Designing a nanobody against a plasmid replication, integration and excision activator

The target was the plasmid replication, integration and excision activator from Streptosporangiaceae, or possibly one domain of it.

Target sequence: MALQGPIPVAYEVVFPFGCYVVGEVSPVLDFEASTKDRPVPARDKATGELMWAVPVMDGDTSLKAKAKAVSVKILSAVEPQIPAPPAEMAGLPFIPVVFEGLTVTPYVDQSNNRLAYSYKARGMRAAGATRPAKAG

Starting nanobody sequence: QVQLVESGGGLVQAGGSLRLSCAASGFTFSTNPMAWYRQAPGKQRELVAAILGNGYAKYADFVKGRFTISRGNAKNTVYLQMNSLSVEDTAVYYCATGSWSPSSGGSEYWGQGTQVTVSS

All structures and changes in binding described here were computed rather than measured.

With lysine 58 to phenylalanine engineered into the binder's CDR2, the target was predicted to find it a looser partner. Lys58 had rested against target Pro93 and Phe94, whereas the variant could not be placed reliably. A rigid ring may have fitted there less well than a flexible chain. The starting design remained the current lead.

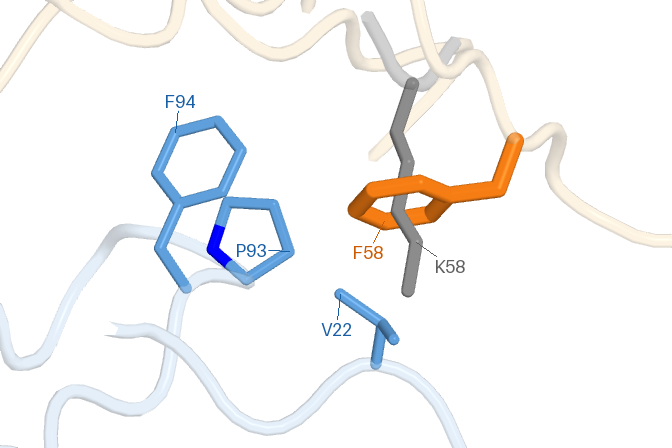
Lysine 58 to phenylalanine, with the old side chain in gray, the new in orange, and target Val22, Pro93 and Phe94 in blue. These views use one predicted model apiece and draw its polar contacts as dashes; the text goes by what most predictions agree on, which may be fewer bonds.

Proline 33 to alanine, in CDR1, gave what was likely a better binder than the current lead. The nanobody shifted on the target, and position 33 traded contact with target Tyr20 for Phe94. The benefit may have come from this reseating more than from the small methyl group itself. The edit was kept.

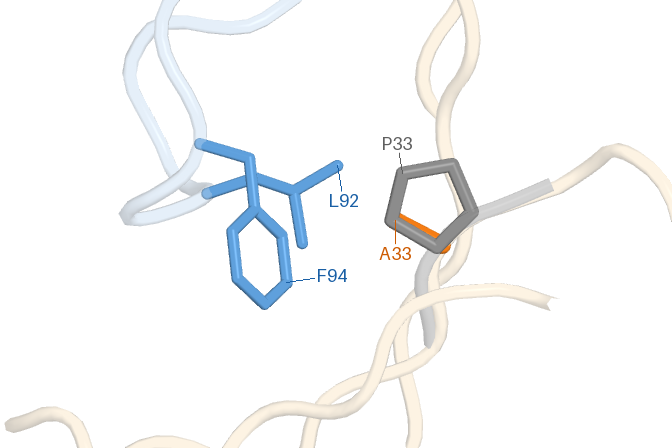
Proline 33 to alanine near target Leu92 and Phe94, with the old binder laid onto the new pose.

Under asparagine 54 to serine, in CDR2, predicted affinity went down. Asn54 had only grazed target Met57 and Thr61, yet the variant had no dependable binding mode. Such faint contacts did not explain the loss, and asparagine stayed.

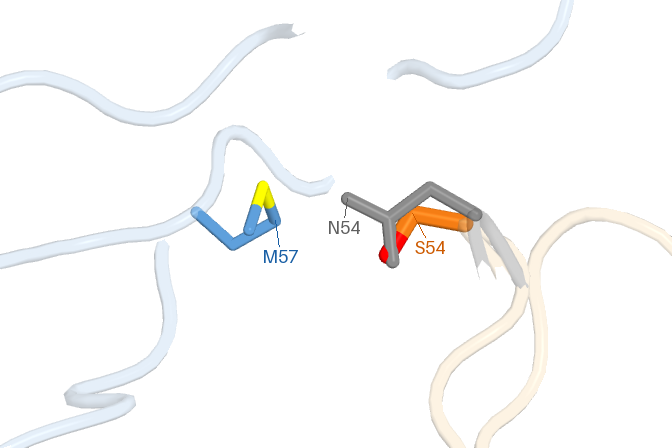
Asparagine 54 to serine near target Met57, with the variant laid onto the earlier pose.

When tyrosine 56 to phenylalanine in CDR2 was combined with glutamate 108 to isoleucine in CDR3, the target was expected to gain a tighter partner. Phe56 kept the tyrosine's contacts with target Val22, Met57 and Phe94. Glu108 had lain against target Glu88, with hydrogen bonds to its backbone and that of Gly91; Ile108 gave up these bonds and packed against target Pro86, Glu88 and Met89. Binder Ala33 also reached target Tyr20, and framework Tyr37 met target Met89 and hydrogen-bonded to its backbone. Replacing an acid next to another acid with a hydrophobic group plausibly helped, although neither edit was tested alone. Both were carried forward.

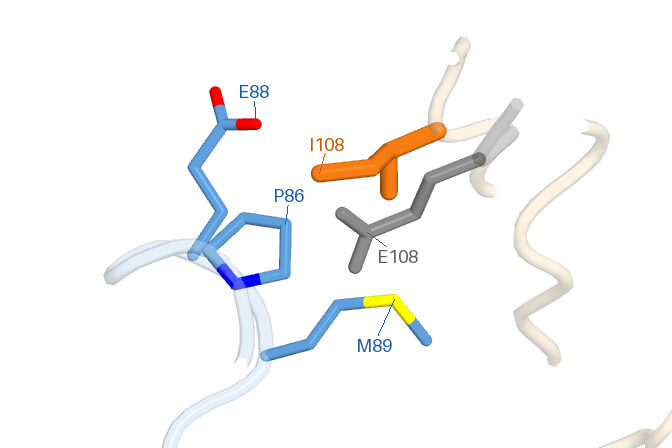
Glutamate 108 to isoleucine beside target Pro86, Glu88 and Met89.

Alanine 33 to proline, which restored the starting residue, likely made a better binder than the current lead. Both residues touched target Tyr20, but the nanobody moved again, and its CDR3 Trp100 picked up target Met89, Leu92 and Phe94. Since the opposite edit had helped earlier, the preference here seemed to depend on the surrounding interface. Proline was adopted.

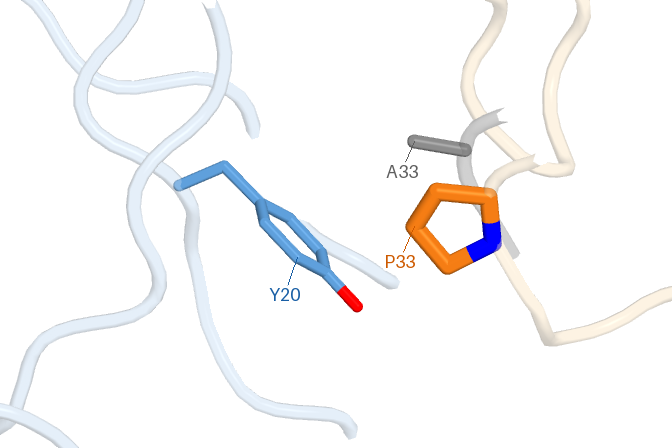
Alanine 33 to proline beside target Tyr20.

Under tryptophan 100 to valine, in CDR3, modelled affinity fell. The indole had spanned target Met89, Leu92, Phe94 and Pro96, while valine made no lasting contact, probably because it was too short to reach this hydrophobic patch. Binder Tyr37 also lost a hydrogen bond to the backbone of target Ala90. Tryptophan was retained.

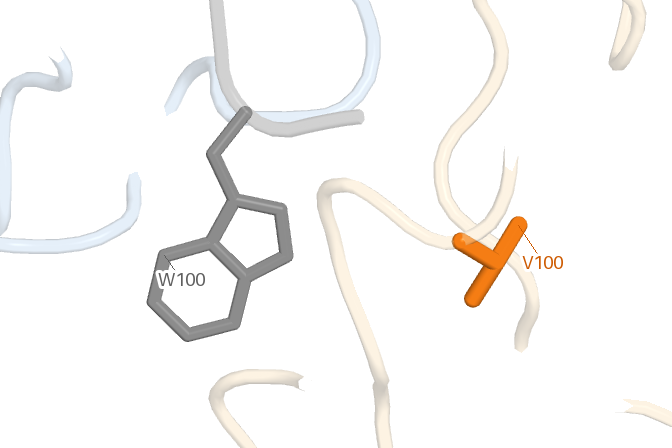
Tryptophan 100 to valine, with the old binder laid onto the new pose and no target residue near enough to draw.

With proline 33 to leucine and phenylalanine 56 to leucine built in together, the target was predicted to find the nanobody a tighter partner. Leu33 kept target Tyr20 and added Leu92 and Phe94, while Leu56 held target Val22 and Phe94 but let go of Met57. As the pose changed, binder Trp100 exchanged target Leu92 and Phe94 for Pro86 and Ala127, and binder Pro102 reached target Glu12. Leu33 may thus have covered nonpolar surface that freed Trp100 to pack elsewhere, though this step did not separate the edits. Both entered the current lead.

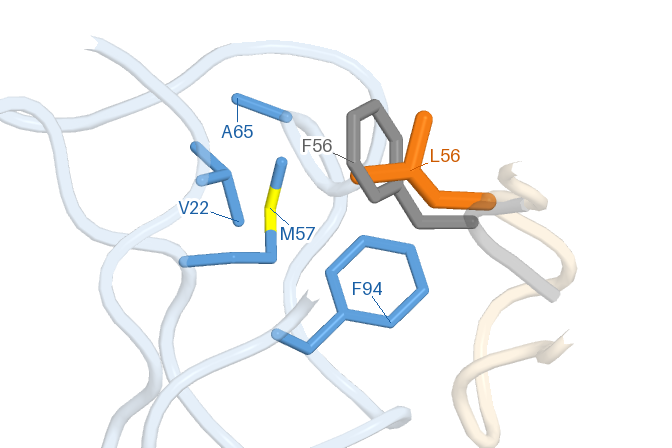
Phenylalanine 56 to leucine among target Val22, Met57, Ala65 and Phe94.

Proline 102 to tryptophan, in CDR3, left the binder likely on par with the current lead. Proline had touched target Tyr11 and Glu12, and tryptophan engaged only Tyr11. The larger ring apparently added no useful packing and was not taken up.

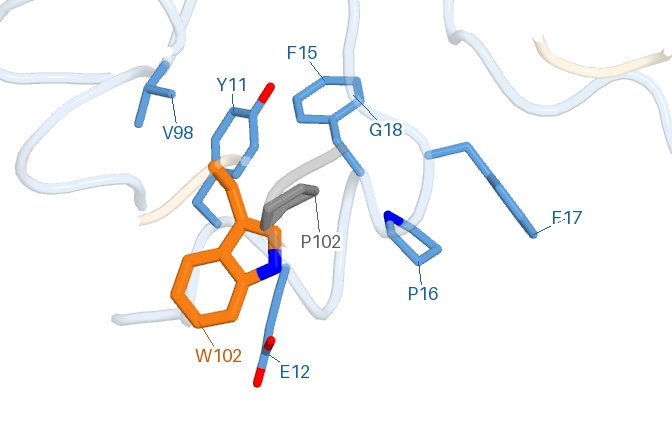
Proline 102 to tryptophan near target Tyr11, Glu12 and Phe15.

Under asparagine 54 to serine, tried in this newer background, computed affinity held steady. Asn54 now lay against target Thr61 and Lys66 and hydrogen-bonded to the Lys66 backbone, whereas serine touched target Ala67. That bond therefore seemed dispensable, or was offset by the new contact. The current lead was unchanged.

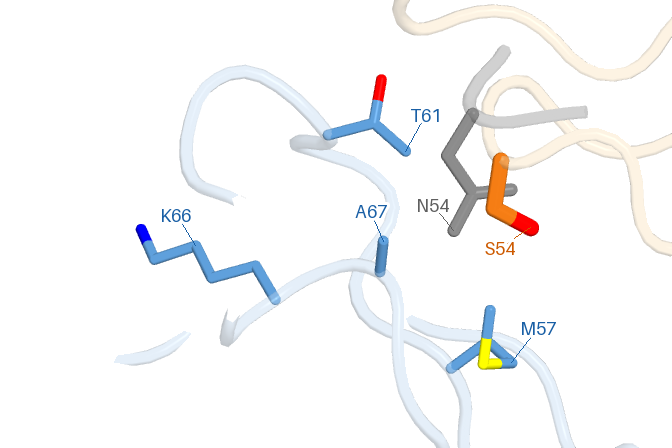
Asparagine 54 to serine near target Met57, Thr61, Lys66 and Ala67.

Once leucine 33 to isoleucine and asparagine 54 to aspartate were introduced, the target was expected to have a looser partner. Ile33 met the same residues as leucine, while Asp54 lost target Lys66 and sat against Met57 and Thr61. Binder Tyr37 moved from target Met89 to Leu92, forfeiting its hydrogen bonds to the Met89 and Ala90 backbones. A new bond from binder Lys58 to the target Pro93 backbone, and contact between binder Trp100 and target Tyr11, apparently did not compensate. Either the altered branching or the new charge could have been responsible, and both edits were dropped.

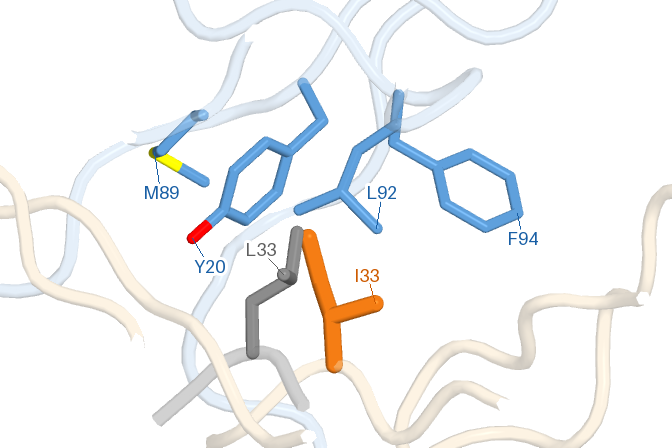
Leucine 33 to isoleucine among target Tyr20, Met89, Leu92 and Phe94.

Alanine 50 to methionine in CDR2, with proline 102 to tyrosine, likely made a far poorer binder than the current lead. Ala50 had sat against target Pro93 and Phe94, and Pro102 against target Tyr11 and Glu12; the variant had no credible placement. Because position 102 had tolerated tryptophan, crowding by methionine was the more plausible, though unproven, cause. Neither edit was kept.

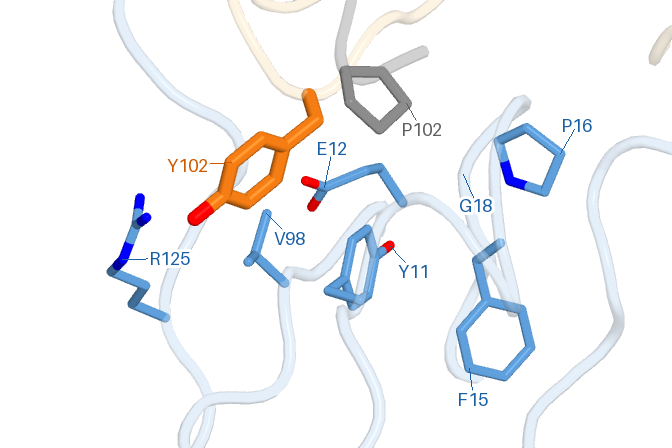
Proline 102 to tyrosine near target Tyr11, Glu12 and Phe15.

Under leucine 52 to threonine, in CDR2, predicted affinity dropped sharply. Leu52 had bridged target Tyr20, Met57 and Phe94, and without it the nanobody's position became uncertain. A shorter, polar side chain probably suited this hydrophobic surface poorly, and leucine stayed.

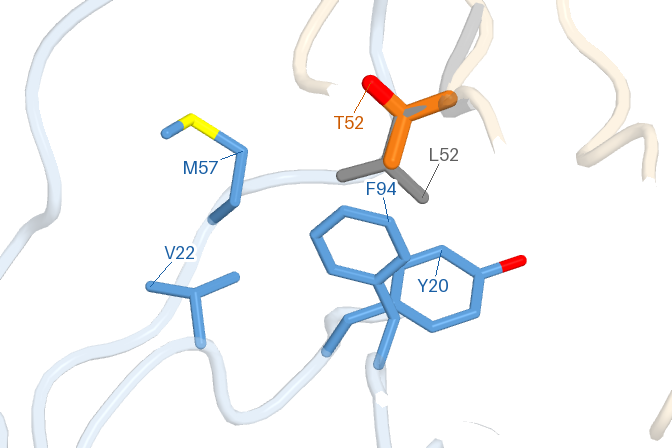
Leucine 52 to threonine near target Tyr20, Val22, Met57 and Phe94, with the variant laid onto the earlier pose.

With leucine 33 to proline engineered in, the target was predicted to find the binder a much looser partner. Proline retained target Tyr20 but lost Leu92 and Phe94. This step isolated position 33 and suggested that leucine's reach mattered greatly alongside binder Leu56. The edit was discarded.

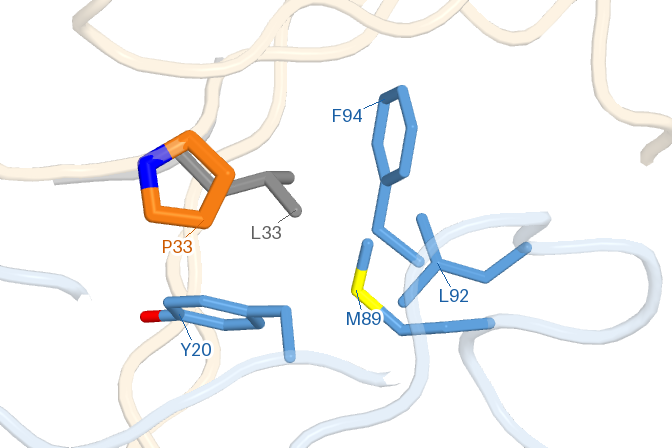
Leucine 33 to proline among target Tyr20, Met89, Leu92 and Phe94.

Asparagine 54 to aspartate with lysine 58 to isoleucine gave what was likely a much poorer binder than the current lead. Asn54 had hydrogen-bonded to the target backbone at Lys66, and Lys58 to that at Val22 while lying along target Pro93 and Phe94. No trustworthy complex emerged for the variant. Neither new side chain could normally donate such a bond, which may explain the loss, but their shares were unresolved. Both were set aside.

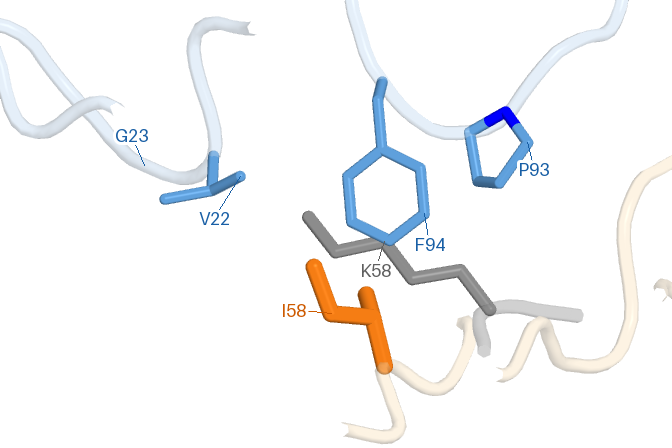
Lysine 58 to isoleucine near target Val22, Gly23, Pro93 and Phe94.

Under leucine 33 to serine and asparagine 54 to aspartate, modelled affinity fell steeply, and the binding mode was left undefined. Small, polar serine probably could not replace leucine against target Tyr20, Leu92 and Phe94, although aspartate may also have disturbed the contact with target Lys66. The current lead stood.

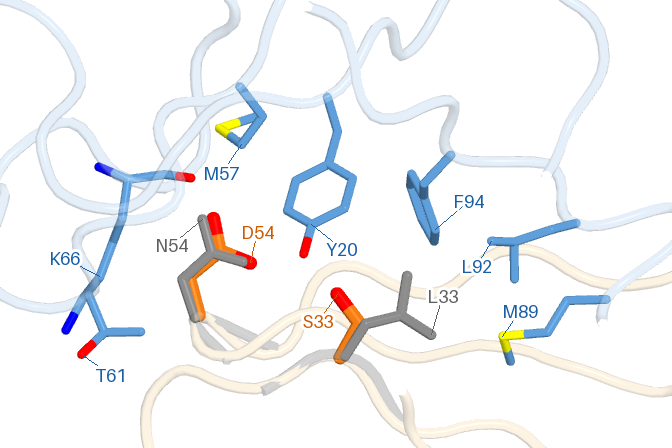
Leucine 33 to serine and asparagine 54 to aspartate near target Tyr20, Thr61, Lys66, Leu92 and Phe94, with the variant laid onto the earlier pose.

With leucine 33 to tryptophan in place, the target was expected to find the nanobody a looser partner. Trp33 kept target Tyr20 and Leu92 but exchanged Phe94 for Met89. Binder Trp100 left target Tyr20, Pro86 and Met89 for Tyr11, Gly18 and Val98, suggesting that the bulky rings competed for space. Leucine was retained.

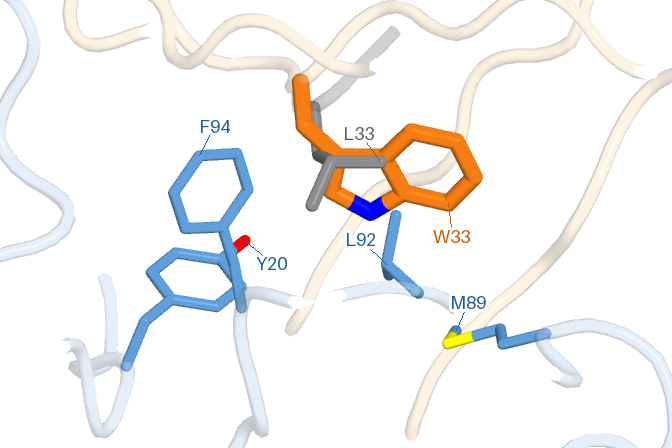
Leucine 33 to tryptophan among target Tyr20, Met89, Leu92 and Phe94.

Glycine 53 to serine in CDR2, with proline 102 to glycine, produced a binder likely level with the current lead. Ser53 hydrogen-bonded to target Thr61, which glycine had only brushed, while Gly102 merely skimmed target Tyr11, Glu12, Phe15 and Val98. The new bond and the lost proline packing may have cancelled, or both may have mattered little. Neither edit was carried forward.

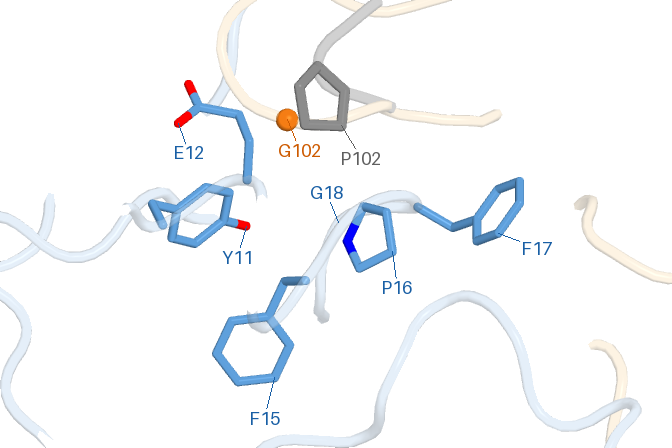
Proline 102 to glycine near target Tyr11, Glu12 and Phe15.

The best design overall came from the seventh step. It differed from the start by proline 33 to leucine, tyrosine 56 to leucine and glutamate 108 to isoleucine, and was predicted to bind far better, through a confidently modelled interface.

Final sequence: QVQLVESGGGLVQAGGSLRLSCAASGFTFSTNLMAWYRQAPGKQRELVAAILGNGLAKYADFVKGRFTISRGNAKNTVYLQMNSLSVEDTAVYYCATGSWSPSSGGSIYWGQGTQVTVSS

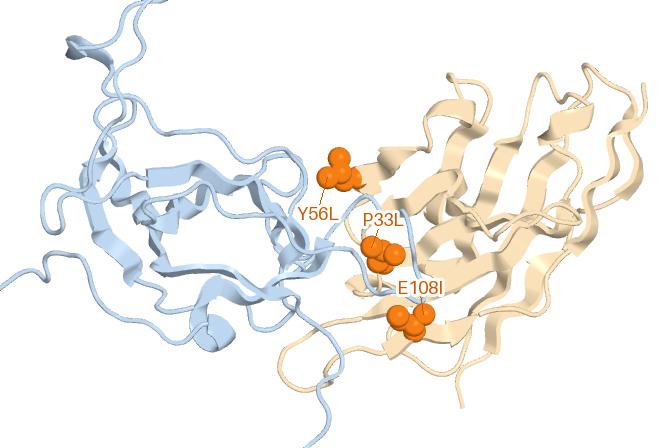
The final complex, with the target in pale blue, the binder in pale orange and the side chains that differ from the start as orange spheres.

The predictions favored a binder that covered the target's hydrophobic surface around Tyr20, Met57, Leu92 and Phe94 with nonpolar side chains of matching size. Binder Leu33, Leu52 and Trp100 had the clearest support from single edits. Hydrophobic residues at binder positions 56 and 108, the latter facing target Pro86, Glu88 and Met89, were supported only through paired edits, as was a small residue at position 50. Around this core, binder Tyr37 and Lys58 supplied hydrogen bonds to the target backbone, while position 102 appeared tolerant. In the final setting, the predictions disfavored proline or tryptophan at 33 and a short polar residue at 52; earlier, they had disfavored shrinking Trp100. Every variant that replaced Lys58 or carried Asp54 also fared worse, although the aspartate was never tried alone.